The target is deoxyuridine 5'-triphosphate nucleotidohydrolase from Geobacter metallireducens.

Target sequence: MERCVVKVRRVRGGDQNLPCYMTVHAAGMDLCADLVDDLVLNPGERKLVPTGLAIALPDGFEAQIRPRSGLALKHGIALVNSPGTIDPDYRGEIGVILINHGSEPFVVRRGERIAQMVFAPFARAELVEVDELDETARGEGGFGHTGR

Starting antibody Fv, with heavy (HC) and light (LC) chains each numbered sequentially: VH: EVQLVESGGGLVQPGGSLRLSCAASGFTFSDYLMNWVRQAPGKGLEWVGEIYSDFFGGTTHYAESVKGRFTISRDDSKNSLYLQMNSLKTEDTAVYYCARSKPKLNFIVFYTDGFDPWGQGTTVTVSS VL: DIVMTQTPLSLSVTPGQPASISCKSSQSLPVSKGKSALNWVLQKPGQSPQRLIYESSNRDSGVPDRFSGSGSGTDFTLKISRVEAEDVGVYYCMQSLFLPTFGQGTKLEIK

The predicted pose of the binder on its target:
Amino acid sequence: MERCVVKVRRVRGGDQNLPCYMTVHAAGMDLCADLVDDLVLNPGERKLVPTGLAIALPDGFEAQIRPRSGLALKHGIALVNSPGTIDPDYRGEIGVILINHGSEPFVVRRGERIAQMVFAPFARAELVEVDELDETARGEGGFGHTGR
Amino acid sequence: EVQLVESGGGLVQPGGSLRLSCAASGFTFSDYLMNWVRQAPGKGLEWVGEIYSDFFGGTTHYAESVKGRFTISRDDSKNSLYLQMNSLKTEDTAVYYCARSKPKLNFIVFYTDGFDPWGQGTTVTVSS
Amino acid sequence: DIVMTQTPLSLSVTPGQPASISCKSSQSLPVSKGKSALNWVLQKPGQSPQRLIYESSNRDSGVPDRFSGSGSGTDFTLKISRVEAEDVGVYYCMQSLFLPTFGQGTKLEIK
């Protein structure tokens, strides 16, 4: 398991708990709604839910914001901007766009866990243009034998 | 044309209360964050607070100097922004501007483009 | 809070000459490639403030092209290539990455 140091700032101050891993083997941390009042999502609505957090990633790492499976299964709540990729160079507040695909209104409570944040190393690709790709793996699949 | 017009300023004693209004026109009010900014006589600009539209979570945030005393609200059906000022102090004397900010989302990272437009301002004087 | 520091605080310029105003933030403000959440505001005498530049270098509609914004990291600059009489006023930088904060202002006067 690779570790990286991620700086985090509460963008408006306050005393909310920072995200943490819920278990030793969890791949992501829960992000919570930073709301003054509860936010209602009627069926078909989408709204941005602020998290009150901004992060600074080390070079070579990204963060992705992903749905919580419990909200999806139980309430039909999805993220419009998922996977939400955060590059190392950006410093703005993490904002999660929730959409209600369910049939009932869903209430986002202040402090509710609304998404997961996952950290991963990434590769920068160097594209090399070529005239041909590996034909044997692909070309033979395109031509059938006529058996006698 | 896009316009913001503040009203409700006046003279008030320390400890008193005052409510400012801002009437907006020429744009879809519910798409924007709204702000109050003040300028004490002979001084620079000081952000007072903001309110998000319902789409952006409807939340309010305040400068430390006014937290607990000032309350921002909006009524999107009336294209109106309000500032309720309680427990006023002499240092709250200023011209108060309402200002619009455009929310920006670079995929999942949120910020704004500063303030455009600004209203004409309304003067609040807190004096014995 | 992100502290914004402007220099100079006062500037007297002969008409037709360039002017330059510096703004330093206590942290970087990047929001996209080549762009920072740094804005420039002009308050002309007796008027309310007006935005000139947003995202560090984007001019607002109707702002003359003699105004240009630049900078990255924590250091930002507003330049006026040829100052005109109508440019008189107080210039503020302000950040809009988080809770907005303003610089102290730079008063521009004509000699």

All structures and binding outcomes here are computational predictions, and none has been measured.

HC Ile108 packs against target Ile65, Asn81, Gly84 and Ile86, and shares a backbone hydrogen bond with Gly95. What does HC Ile108Ala do?

Result: It is predicted to weaken binding greatly. The mutant cannot be placed reliably on the target, probably because alanine leaves a largely hydrophobic site unfilled.

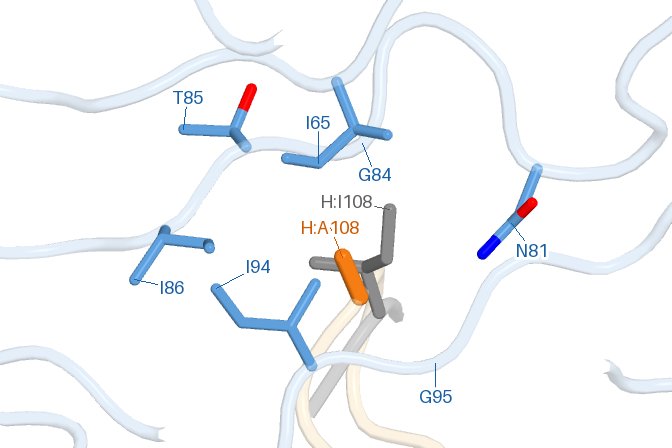
HC Ile108Ala, with the old side chain gray, the new one orange, and target residues including Ile65, Asn81 and Ile86 blue. The close-ups each come from a single predicted structure, whose polar contacts are dashed; the discussion ignores those that don't recur across predictions.

HC Tyr52 grazes target Arg12 and Glu93, and HC Asp54 forms a salt bridge with target Lys47. How does HC Tyr52Thr/Asp54Ser/Ile108Tyr fare?

Result: It comes out far behind in the prediction, with no dependable pose. Losing the salt bridge or burying a hydroxyl could contribute, but the effects cannot be separated.

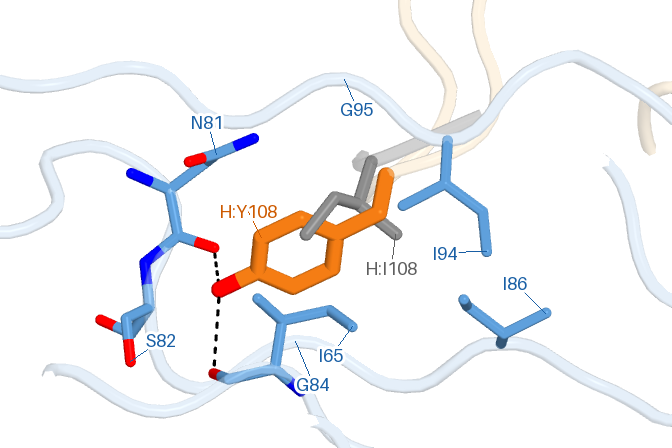
HC Ile108Tyr beside target Ile65, Asn81 and Ile86.

What if HC Ile108Phe alone puts a ring against target Ile65 and Ile86?

Result: The predicted effect is negative, though milder than with alanine. The pose is uncertain; a flat ring may fit less well than branched isoleucine.

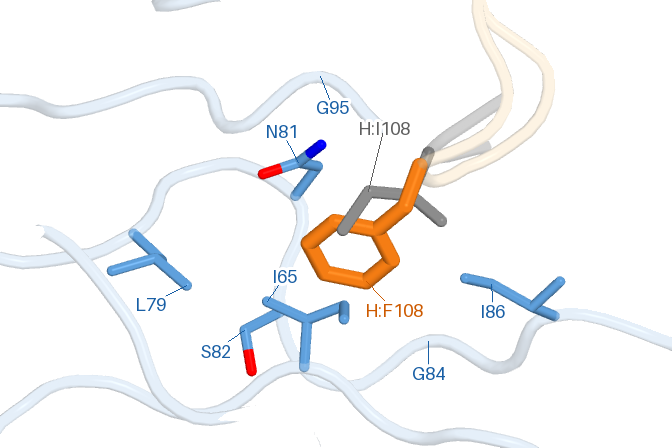
HC Ile108Phe among target Ile65, Leu79 and Ile86.

HC Phe110 rests against target Glu93, and their backbones hydrogen-bond. What follows from HC Phe110Pro?

Result: The mutation is predicted to be severely damaging, and no clear pose emerges. Proline lacks both an amide hydrogen and an aromatic ring, so backbone pairing and packing may suffer together.

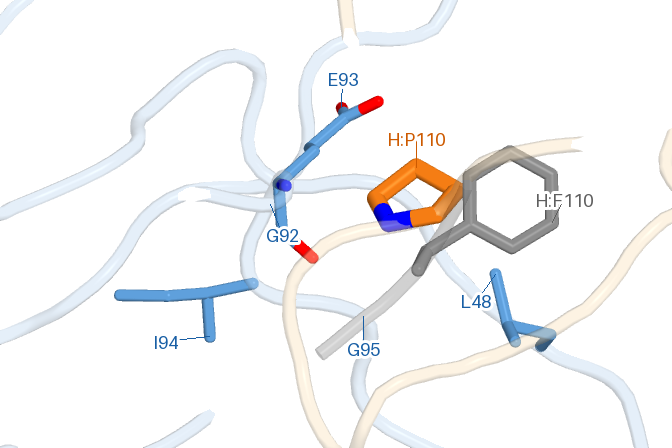
HC Phe110Pro overlaid on the earlier pose, near target Leu48 and Glu93.

HC Gly57 makes a backbone hydrogen bond with target Leu48. What happens with HC Gly57Met?

Result: It is predicted to diminish binding sharply. Without a trustworthy pose, the contacts cannot say why.

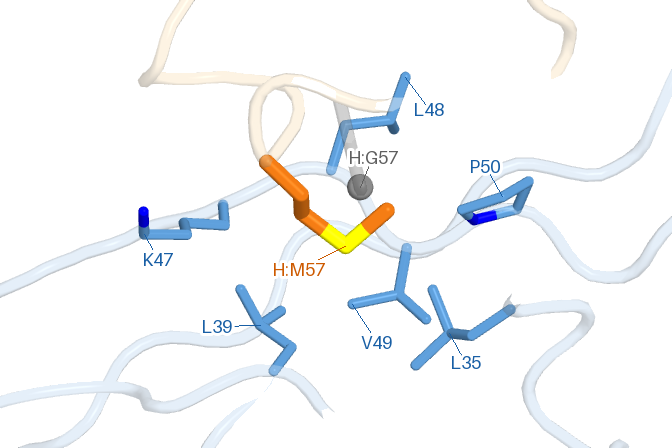
HC Gly57Met near target Leu39, Lys47 and Leu48.

HC Thr59 brushes target Leu35, Val36 and Pro50, HC Phe107 bonds through its backbone to target Asn81, and HC Phe110 pairs with target Glu93. How does HC Thr59Trp/Phe107His/Phe110Ser compare?

Result: It falls far behind in the prediction, so the start remains the best design so far. Its placement is unresolved, and losing the HC Phe110 ring is only one possible cause.

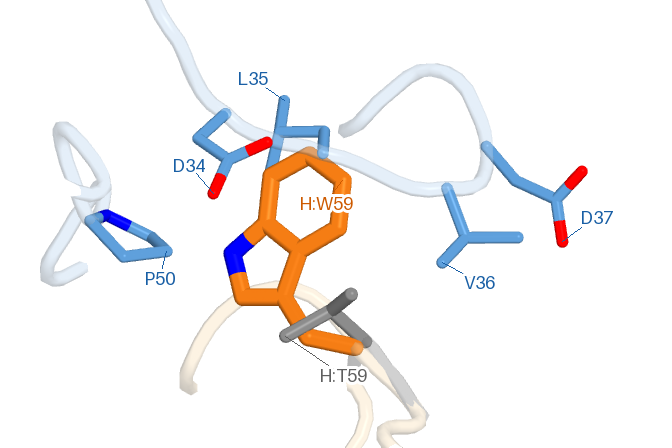
HC Thr59Trp overlaid on the earlier pose, near target Leu35, Val36 and Pro50.

LC Pro30 contacts target Asp89 and Arg91, while LC Phe98 lies against target Arg9, Val11, Ala54 and Gly92. What does LC Pro30Val/Phe98Tyr do together with HC Phe107Gly?

Result: The combination is predicted to strengthen binding and is carried forward. HC Gly107 keeps the backbone bond to target Asn81. LC Val30 touches target Asp89 and Tyr90 and retains a backbone bond with Arg91, while LC Tyr98 contacts target Arg9 and Val11. HC Ile108 adds packing against target Gly95 and Val96, and HC Phe110 against target Leu48. Glycine may let the heavy-chain loop settle closer, but no mutation can be credited alone.

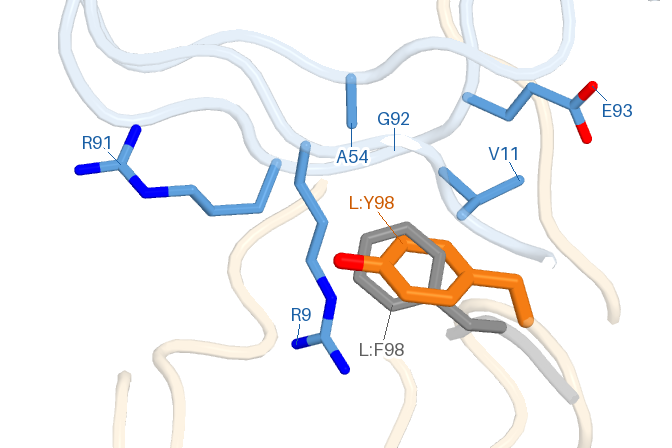
LC Phe98Tyr beside target Arg9, Val11 and Arg91.

HC Pro103 has no consistent contact with the target. What is the effect of HC Pro103Leu?

Result: It is predicted to boost binding and joins the best design so far. The leucine only grazes target Leu48, but HC Val109 and Phe110 gain packing against target Glu93, and the latter also against target Pro50. Some contacts disappear, including HC Leu105 with target Ile97. Removing proline's constraint plausibly lets the loop reseat.

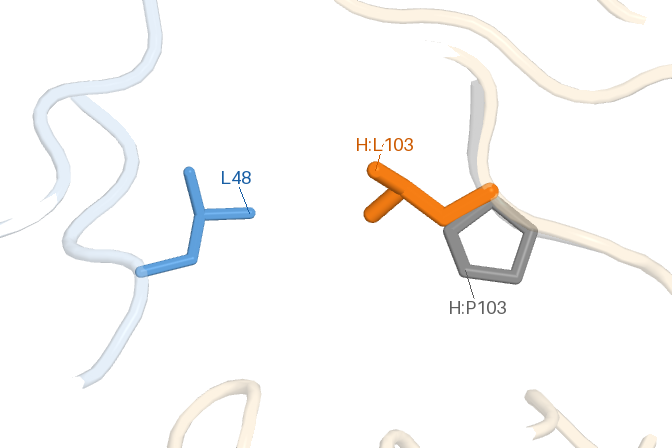
HC Pro103Leu near target Leu48.

HC Phe55 packs against target Arg46, HC Asn106 skims target Tyr90, and LC Val30 touches target Asp89. What comes of HC Phe55Leu/Asn106Ile with LC Val30Leu?

Result: The set is predicted to be tolerated, without gain, and is not kept. HC Leu55 loses target Arg46 but keeps its backbone bond with target Leu48. HC Ile106 makes no lasting contact, and LC Leu30 reaches target Tyr90. Gains and losses may cancel.

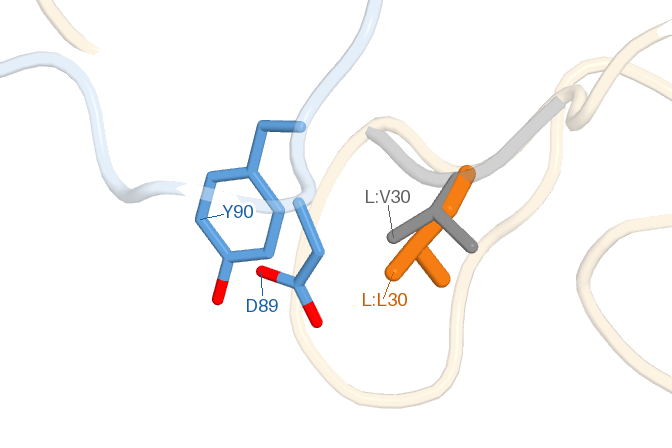
LC Val30Leu beside target Asp89 and Tyr90.

LC Tyr98 now contacts target Arg9, Val11, Ala54 and Arg91, and hydrogen-bonds to the Arg91 backbone. How does LC Tyr98Leu fare?

Result: It is predicted to weaken binding. Leucine holds only target Arg9 and Val11, suggesting that tyrosine's reach and hydrogen bond matter.

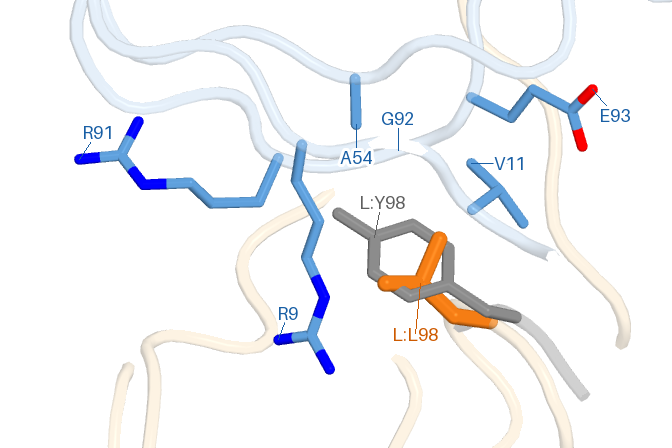
LC Tyr98Leu among target Arg9, Val11, Ala54 and Arg91.

LC Ser32 lightly touches target Tyr90. What does LC Ser32Arg change?

Result: Predicted binding stays level, and serine is retained. Arginine makes the same marginal contact, so this side chain probably contributes little.

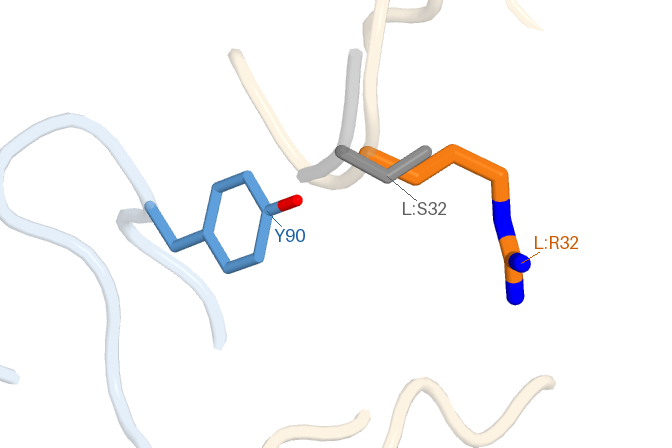
LC Ser32Arg near target Tyr90.

LC Val30 sits against target Asp89 and pairs with the Arg91 backbone. What about LC Val30Glu?

Result: The predicted effect is negative. The backbone bond survives, but glutamate lies close to target Asp89, and the like charges probably repel. LC Tyr98 also loses its hydrogen bond to target Arg91.

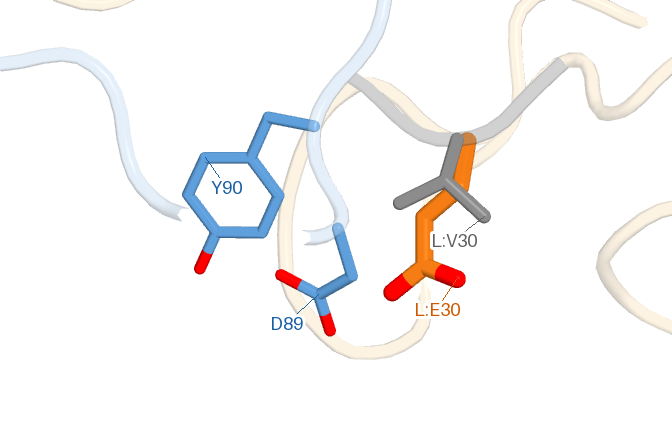
LC Val30Glu beside target Asp89 and Tyr90.

HC Ile108 occupies the site around target Ile65, HC Val109 contacts target Ile86, Gly92 and Glu93, and LC Ser32 grazes target Tyr90. How does HC Ile108Leu/Val109Met with LC Ser32Tyr compare?

Result: This mutant comes out behind in the prediction. HC Leu108 trades packing against target Gly95 for Thr85, HC Met109 gains target Tyr90 but loses Ile86 and Glu93, and LC Tyr32 remains peripheral. The original beta-branched pair may better suit backbone pairing with the target strand, though neither mutation is isolated.

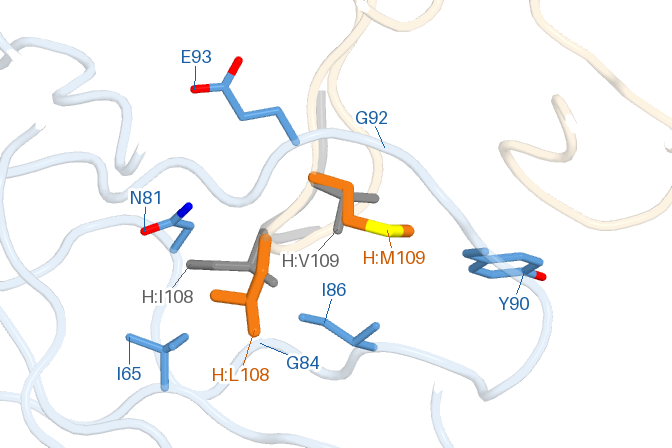
HC Ile108Leu/Val109Met among target Ile65, Ile86, Tyr90 and Glu93.

HC Gly57 now just brushes target Leu39, Lys47 and Leu48. What does HC Gly57Tyr do?

Result: The predicted effect is neutral, and glycine stays. Tyrosine packs against target Asp38 and Leu39 and hydrogen-bonds to the Asp38 backbone, without evident benefit. A large residue apparently fits here, so methionine's earlier result may reflect its chemistry or the different background.

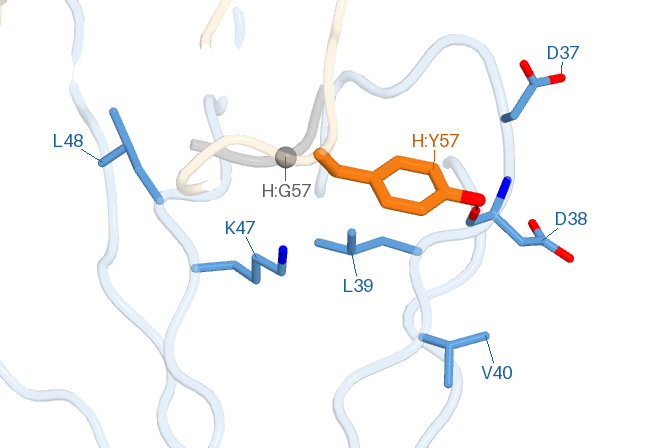
HC Gly57Tyr beside target Asp38 and Leu39.

HC Leu33 makes no stable target contact, HC Ile108 packs between target Ile65 and Ile86, and LC Tyr98 spans target Arg9, Val11, Ala54 and Arg91. What follows from HC Leu33Phe/Ile108Phe with LC Tyr98Gly?

Result: Together they are predicted to diminish binding. HC Phe33 skims target Leu48, HC Phe108 reaches target Leu79 and Ser82 but loses Ile86, and LC Gly98 only grazes target Val11. Both the lost tyrosine and the altered fit at HC 108 are plausible causes, given the single mutants.

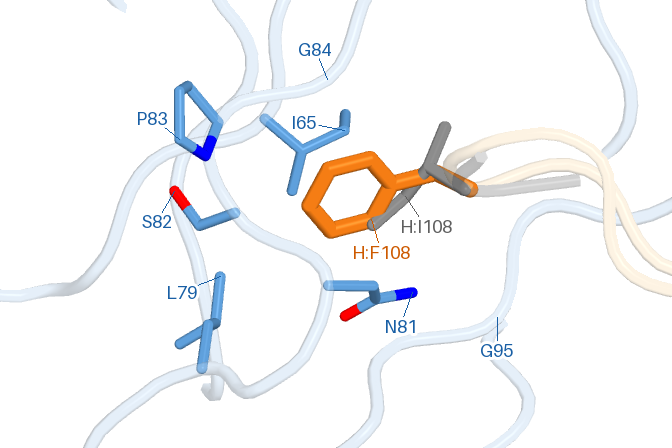
HC Ile108Phe among target Ile65, Leu79 and Ser82.

HC Phe56 now makes only glancing contact with target Leu48. How does HC Phe56Met fare?

Result: It is predicted to be advantageous and is kept. Methionine packs against target Leu48, HC Phe55 gains packing with target Leu48 and Ile97, and HC Thr59 with target Val36. A flexible side chain probably fits this hydrophobic patch better than a rigid ring.

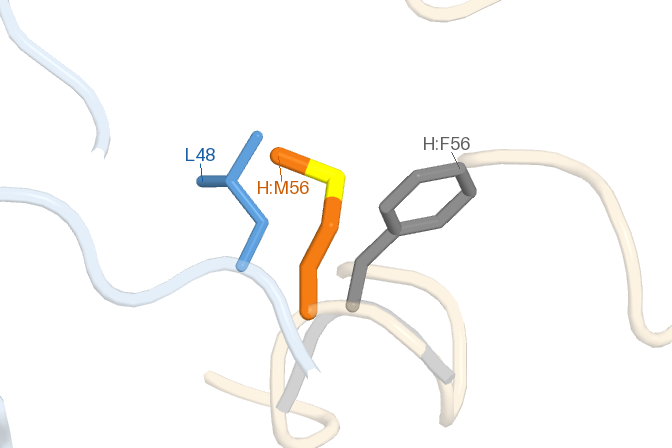
HC Phe56Met beside target Leu48.

The best design overall carries HC Phe56Met/Pro103Leu/Phe107Gly and LC Pro30Val/Phe98Tyr, and comes out far ahead of the start in the prediction.

Final sequence: VH: EVQLVESGGGLVQPGGSLRLSCAASGFTFSDYLMNWVRQAPGKGLEWVGEIYSDFMGGTTHYAESVKGRFTISRDDSKNSLYLQMNSLKTEDTAVYYCARSKLKLNGIVFYTDGFDPWGQGTTVTVSS VL: DIVMTQTPLSLSVTPGQPASISCKSSQSLVVSKGKSALNWVLQKPGQSPQRLIYESSNRDSGVPDRFSGSGSGTDFTLKISRVEAEDVGVYYCMQSLYLPTFGQGTKLEIK

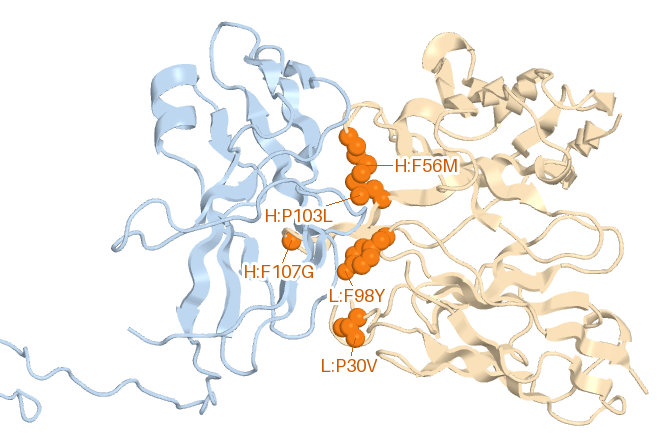
The final complex, with the target pale blue, the binder pale orange, and side chains that differ from the start as orange spheres.

The predictions favor an interface centred on HC Ile108, Val109 and Phe110, which combine hydrophobic packing with backbone bonds to target Gly95 and Glu93. Isoleucine is preferred at HC 108 over both alanine and phenylalanine. Around target Leu48, they favor methionine at HC 56 and leucine at HC 103, with HC Asp54 still paired to target Lys47. LC 98 is best served by tyrosine, which covers target Arg9 and Val11 and bonds to the Arg91 backbone. HC Gly107 and LC Val30 are supported as part of a combination.

The predictions argue against proline at HC 103 or 110, a smaller nonaromatic residue at LC 98, and negative charge at LC 30 beside target Asp89. Methionine at HC 57 is risky, while tyrosine there or arginine at LC 32 offers no predicted gain.